The binder covered a mostly helical surface of CutA, the periplasmic divalent cation tolerance protein of Granulibacter bethesdensis, along with adjoining loops and strands. All structures were computed, and every verdict on binding came from assessing a modelled interface, not from measurement.

Target sequence: MTEEKPVVVYATCADEEEARRIGRALIEACLAACVNMRPHTAIYRWNGQIEEGAEFGLLIKTTASQQEAAMALIRQMHSYELPGILCLHVAGGDPAYLQWICDNAGGQR

Starting 72-residue minibinder: GPPRRRKKKSAESREPVEMAIRFIKKLRSKKHDGGGGSFEDYFELKKLLKMAKKDPDLAIFLMAALKNAFKQ

Predicted starting complex, target first:
């Protein structure tokens, strides 16, 4: 690949089961090298009120060339009408780890 | 992230993408075992492509996943 730049796609999920389902799908479809799942508490305004809720976050290690497809898969599988999905540039990192992401995000094994 | 318009999609609404993922897994398994395609694989792919015509996100995901499955 002539332009393999690592990126992190970040997505928030309603619960652990959704996060696991989407995370496994990304790996199985060869659209990510690795997915981290993390519980968190979200604080947000909803119908004029500030609310808190438990969610699960996904940190998806992939590449610039795969990120559009990864986000499309997330939208397809997500329970929310407007899920939180971001693509984050990787400003730097451990060279060996960044290379590992690029070598494995396309899933050729 | 902020939850807006929480709508719970049914398992049926996820069936096309889950079918596509199962198909990709099957293709990769056959490639590693030296197997070839079959009439059943051909018909399944055609069904997926028909669904993708109606669903841009499914199309984007499916095309990328197929490309990756057939690389090298």
């Amino acid at each position: 690949m002539t332009e393999e730049k690592p990126v992190v796609v970040y997505a928030t999920c309603a619960d652990e089961e959704e996060a696991r389902r989407i995370g496994r799908a990304l790996i199985e479809a060869c659209l990510a090298a690795c997915v981290n799942m993390r519980p968190h508490t979200a604080i947000y305004r909803w119908n004029g009120q500030i609310e808190e809720g438990a969610e699960f976050g996904l940190l998806i290690k992939t590449t610039a060339s795969q990120q559009e497809a990864a986000m499309a898969l997330i939208r397809q599988m997500h329970s929310y009408e407007l899920p939180g999905i971001l693509c984050l540039h990787v400003a730097g990192g451990d060279p060996a780890y960044l290379q590992w992401i690029c070598d494995n995000a396309g899933g050729q094994r | 992230g902020p939850p807006r318009r929480r709508k719970k999609k049914s398992a049926e609404s996820r069936e096309p993408v889950e079918m596509a993922i199962r198909f990709i897994k099957k293709l990769r398994s056959k490639k590693h075992d030296g197997g070839g395609g079959s009439f059943e694989d051909y018909f399944e792919l055609k069904k997926l492509l028909k669904m993708a015509k109606k669903d841009p996100d499914l199309a984007i995901f499916l095309m990328a996943a197929l490309k990756n499955a057939f690389k090298q």

The binder's first and third helices lay against the target's helices, and its N-terminal tail reached target Tyr80 and Glu81. Each trial was compared with the baseline, the best design up to that point. All mutations were in the binder.

Trial 1 changed Ser13 to Arg, Lys25 to Met and Phe61 to Met. Ser13 had no stable contact, Lys25 formed a salt bridge with target Glu28, and Phe61 lay against target Leu31 and Leu73. The variant was predicted to outperform the baseline and replaced it. Arg13 grazed target Gln76, Met25 still touched Glu28, and Met61 kept Leu73. Flexible methionine may have fitted this hydrophobic patch better, though no mutation was isolated.

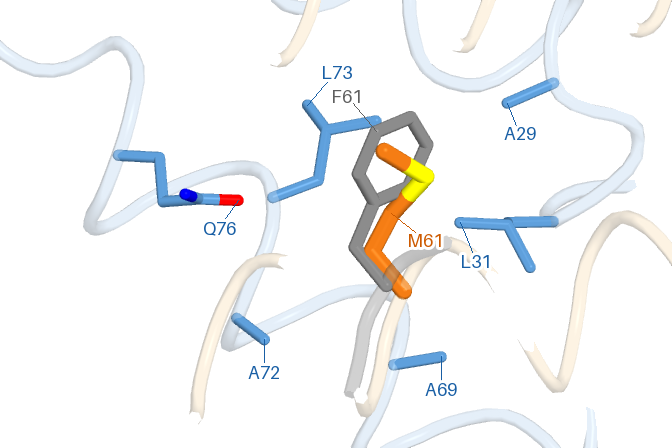
Phe61 to Met near target Leu31 and Leu73, with the old side chain gray, the new one orange and target residues blue. Only one of the repeated predictions is pictured each time, with dashes for its possible hydrogen bonds; some don't hold up in repeat predictions, and the text doesn't count them.

Trial 2 changed Asp55, which hydrogen-bonded to target Gln76, to Asn, and Pro56, which had no lasting contact, to Arg. Together these boosted predicted binding and were carried forward. Asn55 kept the bond, Arg56 brushed target Glu68, and binder Arg5 and Arg6 gained hydrogen bonds to target Glu81 and Ser79. A less negative binder may have suited these acidic surroundings.

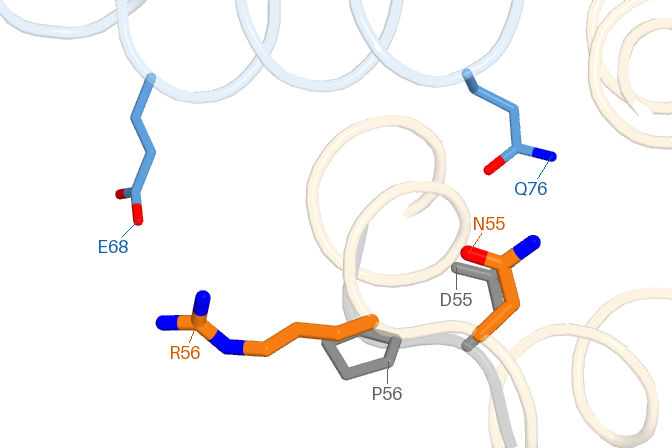
Asp55 to Asn and Pro56 to Arg, with target Glu68 and Gln76.

Trial 3 changed Arg4 to Lys, Pro16 to Ala and Asp33 to Lys. Only Arg4 had a steady contact, with target Tyr44. Predicted binding was essentially unchanged, so the baseline stood. Lys4 hydrogen-bonded to Tyr44 and reached target Tyr80, suggesting that either long, basic side chain could serve there.

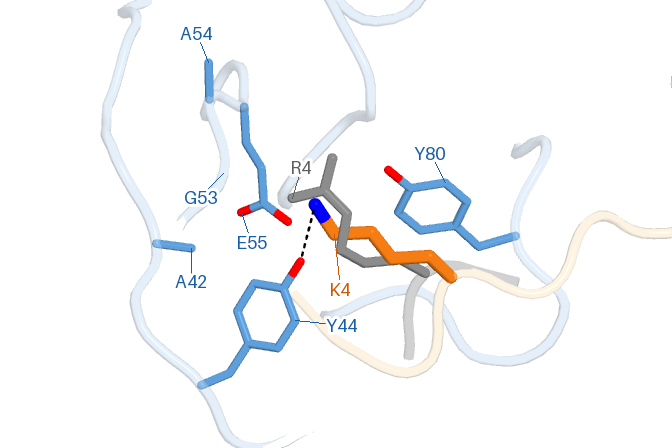
Arg4 to Lys beside target Tyr44 and Tyr80.

Trial 4 changed Arg13 to Lys, Glu18 to Leu, His32 to Asp and Asn55 to Asp. Arg13 and Asn55 hydrogen-bonded to target Gln76, Glu18 grazed target Arg21 and Met77, and His32 had no stable partner. Predicted affinity was lower, and the variant was dropped. Leu18 rested on Met77 and Asp55 kept its bond, but Lys13 lost contact and the tail bonds gained in trial 2 disappeared. Either loss could have contributed.

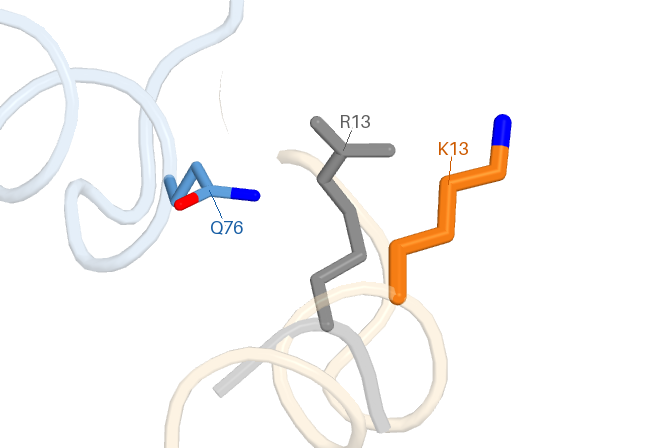
Arg13 to Lys near target Gln76.

Trial 5 changed Pro3, which lightly touched target Tyr80 and Leu82, to Lys, and His32, which had no steady contact, to Arg. The predicted comparison was a tie, and the baseline remained. Lys3 found no stable partner and Arg32 only brushed target Arg109, consistent with both being peripheral in this design.

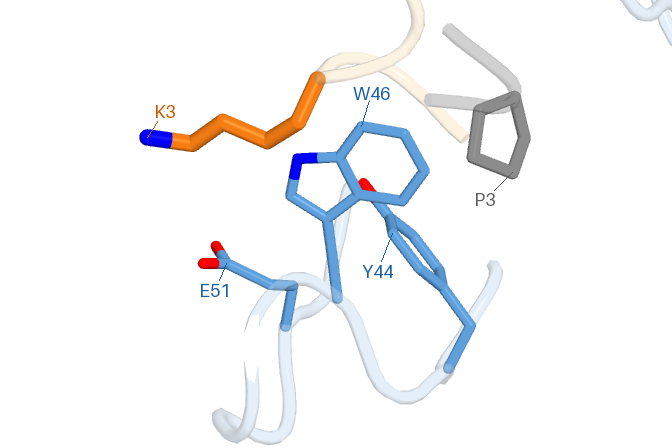
Pro3 to Lys near target Tyr44, Trp46 and Glu51, with the old binder laid onto the new pose.

Trial 6 changed Lys7 to Tyr, Ser10 to Asn, Met25 to Arg and Met61 to Arg. Lys7 hydrogen-bonded to the backbone of target Arg75, His78 and Ser79, Ser10 grazed Ser79, and the methionines lay on target Glu28 and Leu73. The variant was predicted to fall far short of the baseline and was discarded. No reliable pose emerged. Placing a charge against hydrophobic Leu73 was one plausible cause.

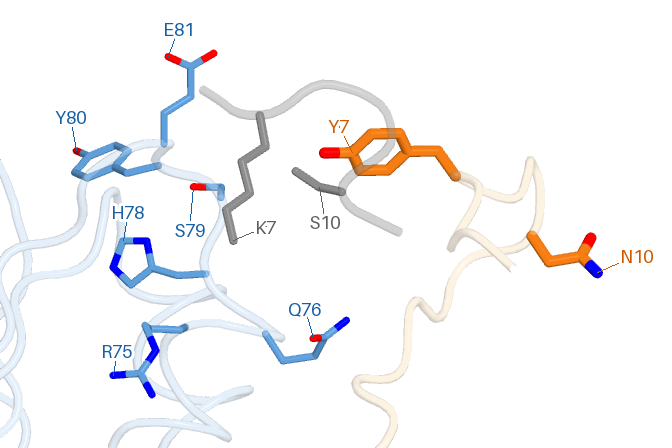
Lys7 to Tyr and Ser10 to Asn near target His78 to Glu81, with the variant laid onto the earlier pose.

Trial 7 changed Lys7, with its bonds around target Ser79, to Asn, and Met25, which touched target Glu28, to His. Predicted binding stayed about the same, and neither was adopted. Asn7 kept only the backbone pairing with Ser79, and His25 lost contact. Binder Arg13 gained a bond to the backbone of target Arg75, perhaps compensating.

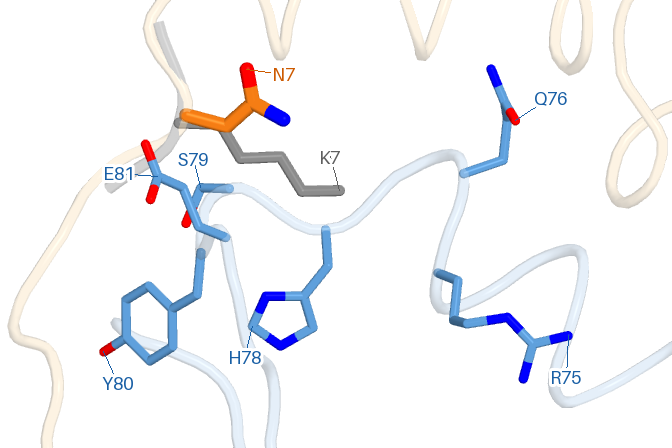
Lys7 to Asn beside target Arg75, His78 and Ser79.

Trial 8 changed Arg5, which paired with the backbone of target Glu81, to Met, and Asp57, which formed a salt bridge with target Arg75, to Asn. The predicted result was again similar, leaving the baseline in place. Met5 kept the pairing and reached target Trp46, while Asn57 lay on target Ala72 and Gln76. The salt bridge appeared dispensable in this combination.

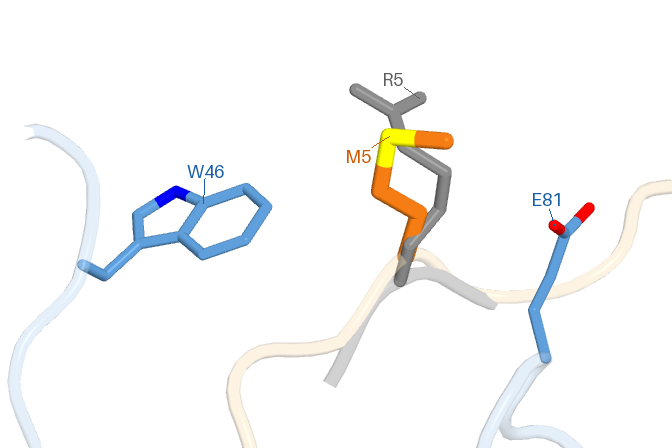
Arg5 to Met, with target Trp46 and Glu81.

Trial 9 changed Pro2 to Gln, Arg6 to Tyr, Glu18 to Arg and Ala65 to Lys. Pro2 rested on target Trp46, and Arg6 engaged target Ser79 and Tyr80. Glu18 skimmed target Arg21 and Met77, and Ala65 skimmed target Ala29 and Leu31. Predicted affinity was far lower, and the variant was rejected. It could not be placed with confidence. Arg18 may have repelled Arg21, or Lys65 may have crowded a nonpolar patch.

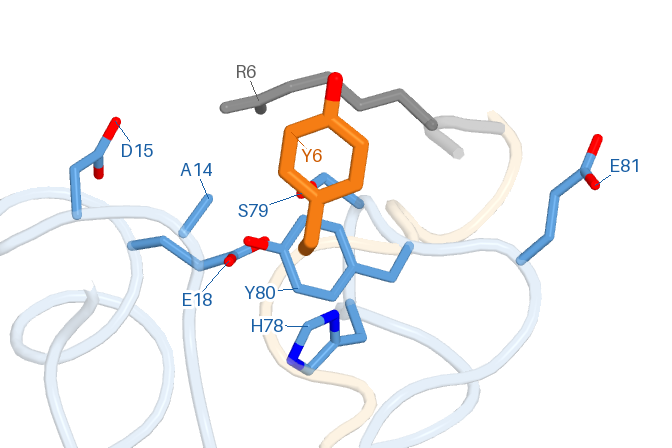
Arg6 to Tyr near target Ser79 and Tyr80, with the variant laid onto the earlier pose.

Trial 10 changed Glu18, at the edge of target Arg21 and Met77, to Asp, and Asn55, bonded to target Gln76, to Asp. The baseline held the predicted advantage and was retained. Asp55 kept its bond, but the tail lost the same contacts as in trial 4. Both trials implicated a negative charge at position 55, although both also altered position 18.

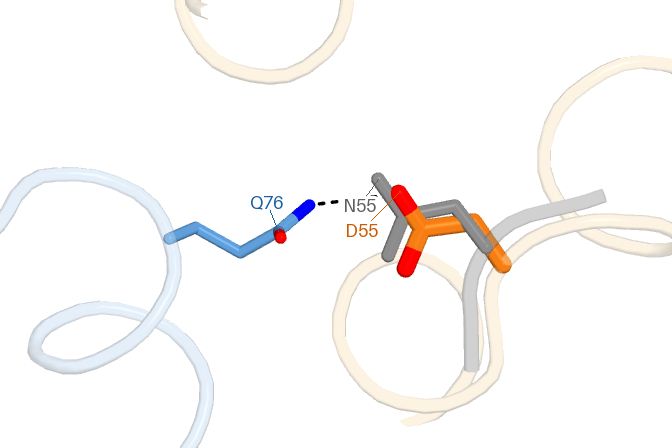
Asn55 to Asp beside target Gln76.

Trial 11 changed Pro3 to Lys, Arg4 to Lys, Pro16 to Ala and Val17 to Ala. Pro3 grazed target Tyr80 and Leu82, Arg4 lay on target Tyr44, Pro16 had no stable contact, and Val17 touched target Leu73, Gln76 and Met77. This variant was predicted to outperform the baseline and succeeded it. Lys3 formed a salt bridge with target Glu55, Ala17 kept Met77, and binder Arg13 and Leu58 gained hydrogen bonds to Gln76. The smaller Ala17 may have let the helices settle around Gln76. It was the only mutation not already seen in a tied variant, but was never tested alone.

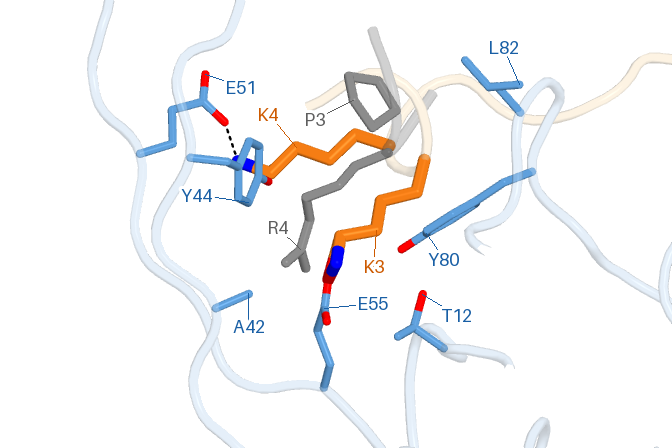
Pro3 to Lys and Arg4 to Lys, with target Tyr44, Glu55 and Tyr80.

Trial 12 changed Arg6 to Ile, Ser10 to Arg, Ala16 to Asp and Arg28 to Tyr. Arg6 hydrogen-bonded to target Ser79, Ser10 grazed target His78 and Ser79, Ala16 grazed target Gln76, and Arg28 engaged target Cys30 and Gln108. The mutations sharply reduced predicted binding and were not kept. Arg10 and Tyr28 found new bonds to the target backbone, but Ile6 could not hydrogen-bond through its side chain, and binder Leu58 lost Gln76. These losses may have outweighed the gains.

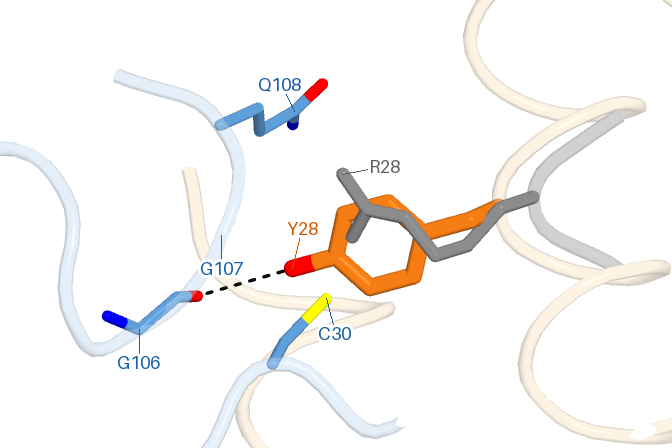
Arg28 to Tyr near target Cys30, Gly106 and Gln108.

Trial 13 changed Pro2 to Met, Ile60 to Phe, Met61 to Ile and Asn68 to Tyr. Pro2 touched target Trp46 and Leu82, Ile60 covered target Glu68, Ala69 and Ala72, and Met61 met target Leu73 and Gln76. Asn68 hydrogen-bonded to target Cys30 and Gln66. Predicted binding was much weaker, so the baseline stayed. Tyr68 lost both bonds, Phe60 lost Ala69, and binder Leu58 lost Gln76. The aromatic rings were possibly too bulky for this face.

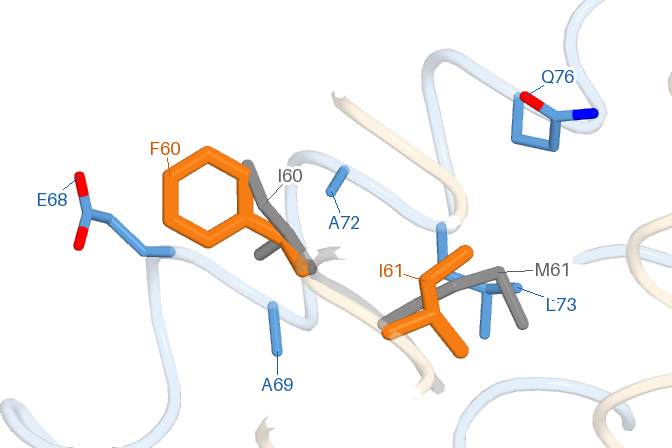
Met61 to Ile and Ile60 to Phe, with target Ala69, Ala72 and Leu73.

Trial 14 changed Ala16 to Ser, Asp57 to Leu and Leu58 to Ala. Ala16 brushed target Gln76, Asp57 engaged target Ala72 and Arg75, and the Leu58 backbone bonded to Gln76. Predicted affinity was far lower, with no dependable pose, and the variant was set aside. Since Asn57 had been tolerated, lost polarity at 57 or poorer helix packing at 58 seemed likelier causes than lost charge.

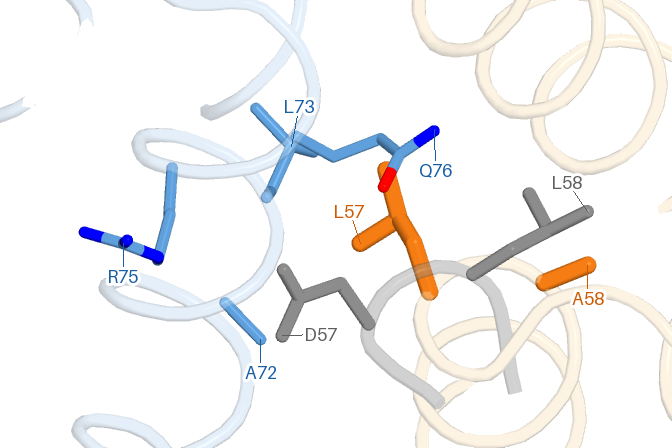
Asp57 to Leu and Leu58 to Ala near target Arg75 and Gln76.

Trial 15 changed Lys4, which skimmed target Tyr44 and Tyr80, to Ile, and Ile21, which sat on target Ala25 and Glu28, to Tyr. The predictions favored the baseline by a wide margin, and it was kept. Tyr21 added a hydrogen bond to Glu28, but binder Arg28 and Leu58 lost theirs to target Gln108 and Gln76. The larger ring may have shifted the helices.

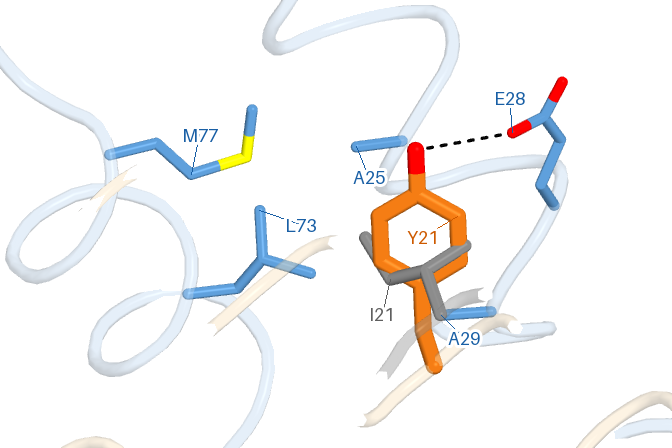
Ile21 to Tyr against target Ala25, Glu28 and Ala29.

Trial 16 changed Gly35 to Glu and Leu62 to Phe, neither of which had a steady target contact. The variant was predicted to outperform the baseline and was adopted. The new residues also stayed off the target, so their contacts did not explain the gain. Elsewhere, binder Lys3 paired with the backbone of target Glu81 and Arg5 bonded to that of target Arg75, possibly an indirect effect.

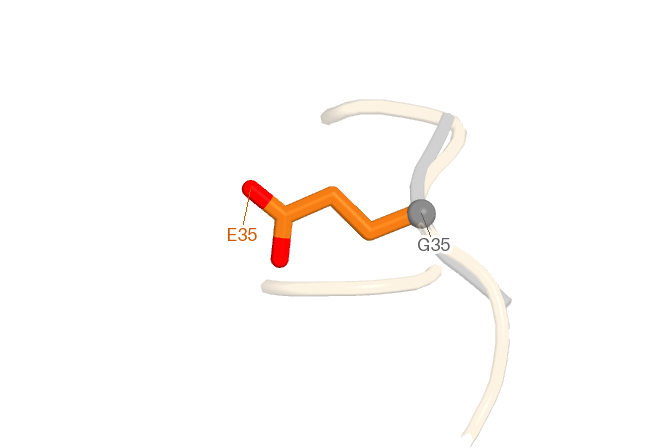
Gly35 to Glu, with no target residue close enough to be drawn.

The best design combined the mutations of trials 1, 2, 11 and 16. It had a confidently modelled interface and was predicted to bind far better than the start.

Final sequence: GPKKRRKKKSAERREAAEMAIRFIMKLRSKKHDGEGGSFEDYFELKKLLKMAKKNRDLAIMFMAALKNAFKQ

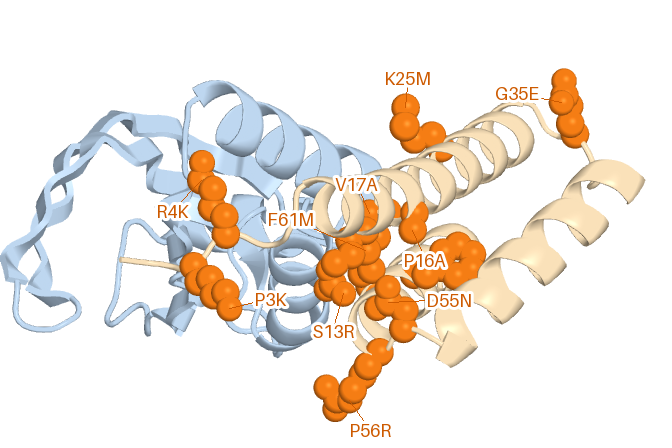
The final complex, with the target pale blue, the binder pale orange and side chains that differ from the start as orange spheres.

Overall, the predictions favored a binder that surrounded target Gln76 with hydrogen bonds from Arg13, a neutral Asn55 and the Leu58 backbone, with a small residue at 17 against target Met77. Nonaromatic hydrophobic side chains at binder positions 21, 60 and 61 suited target Ala25, Ala69, Ala72 and Leu73. Asn68 supplied hydrogen bonds to target Cys30 and Gln66, position 57 accepted a small polar residue, and a basic tail paired with the target backbone from Ser79 to Glu81.

Because mutations always came in groups, the cautions remained inferences. The predictions argued against aromatic rings at binder positions 21, 60 and 68, charge at 61 or 65, Asp at 55, and replacing Arg6 or Leu58.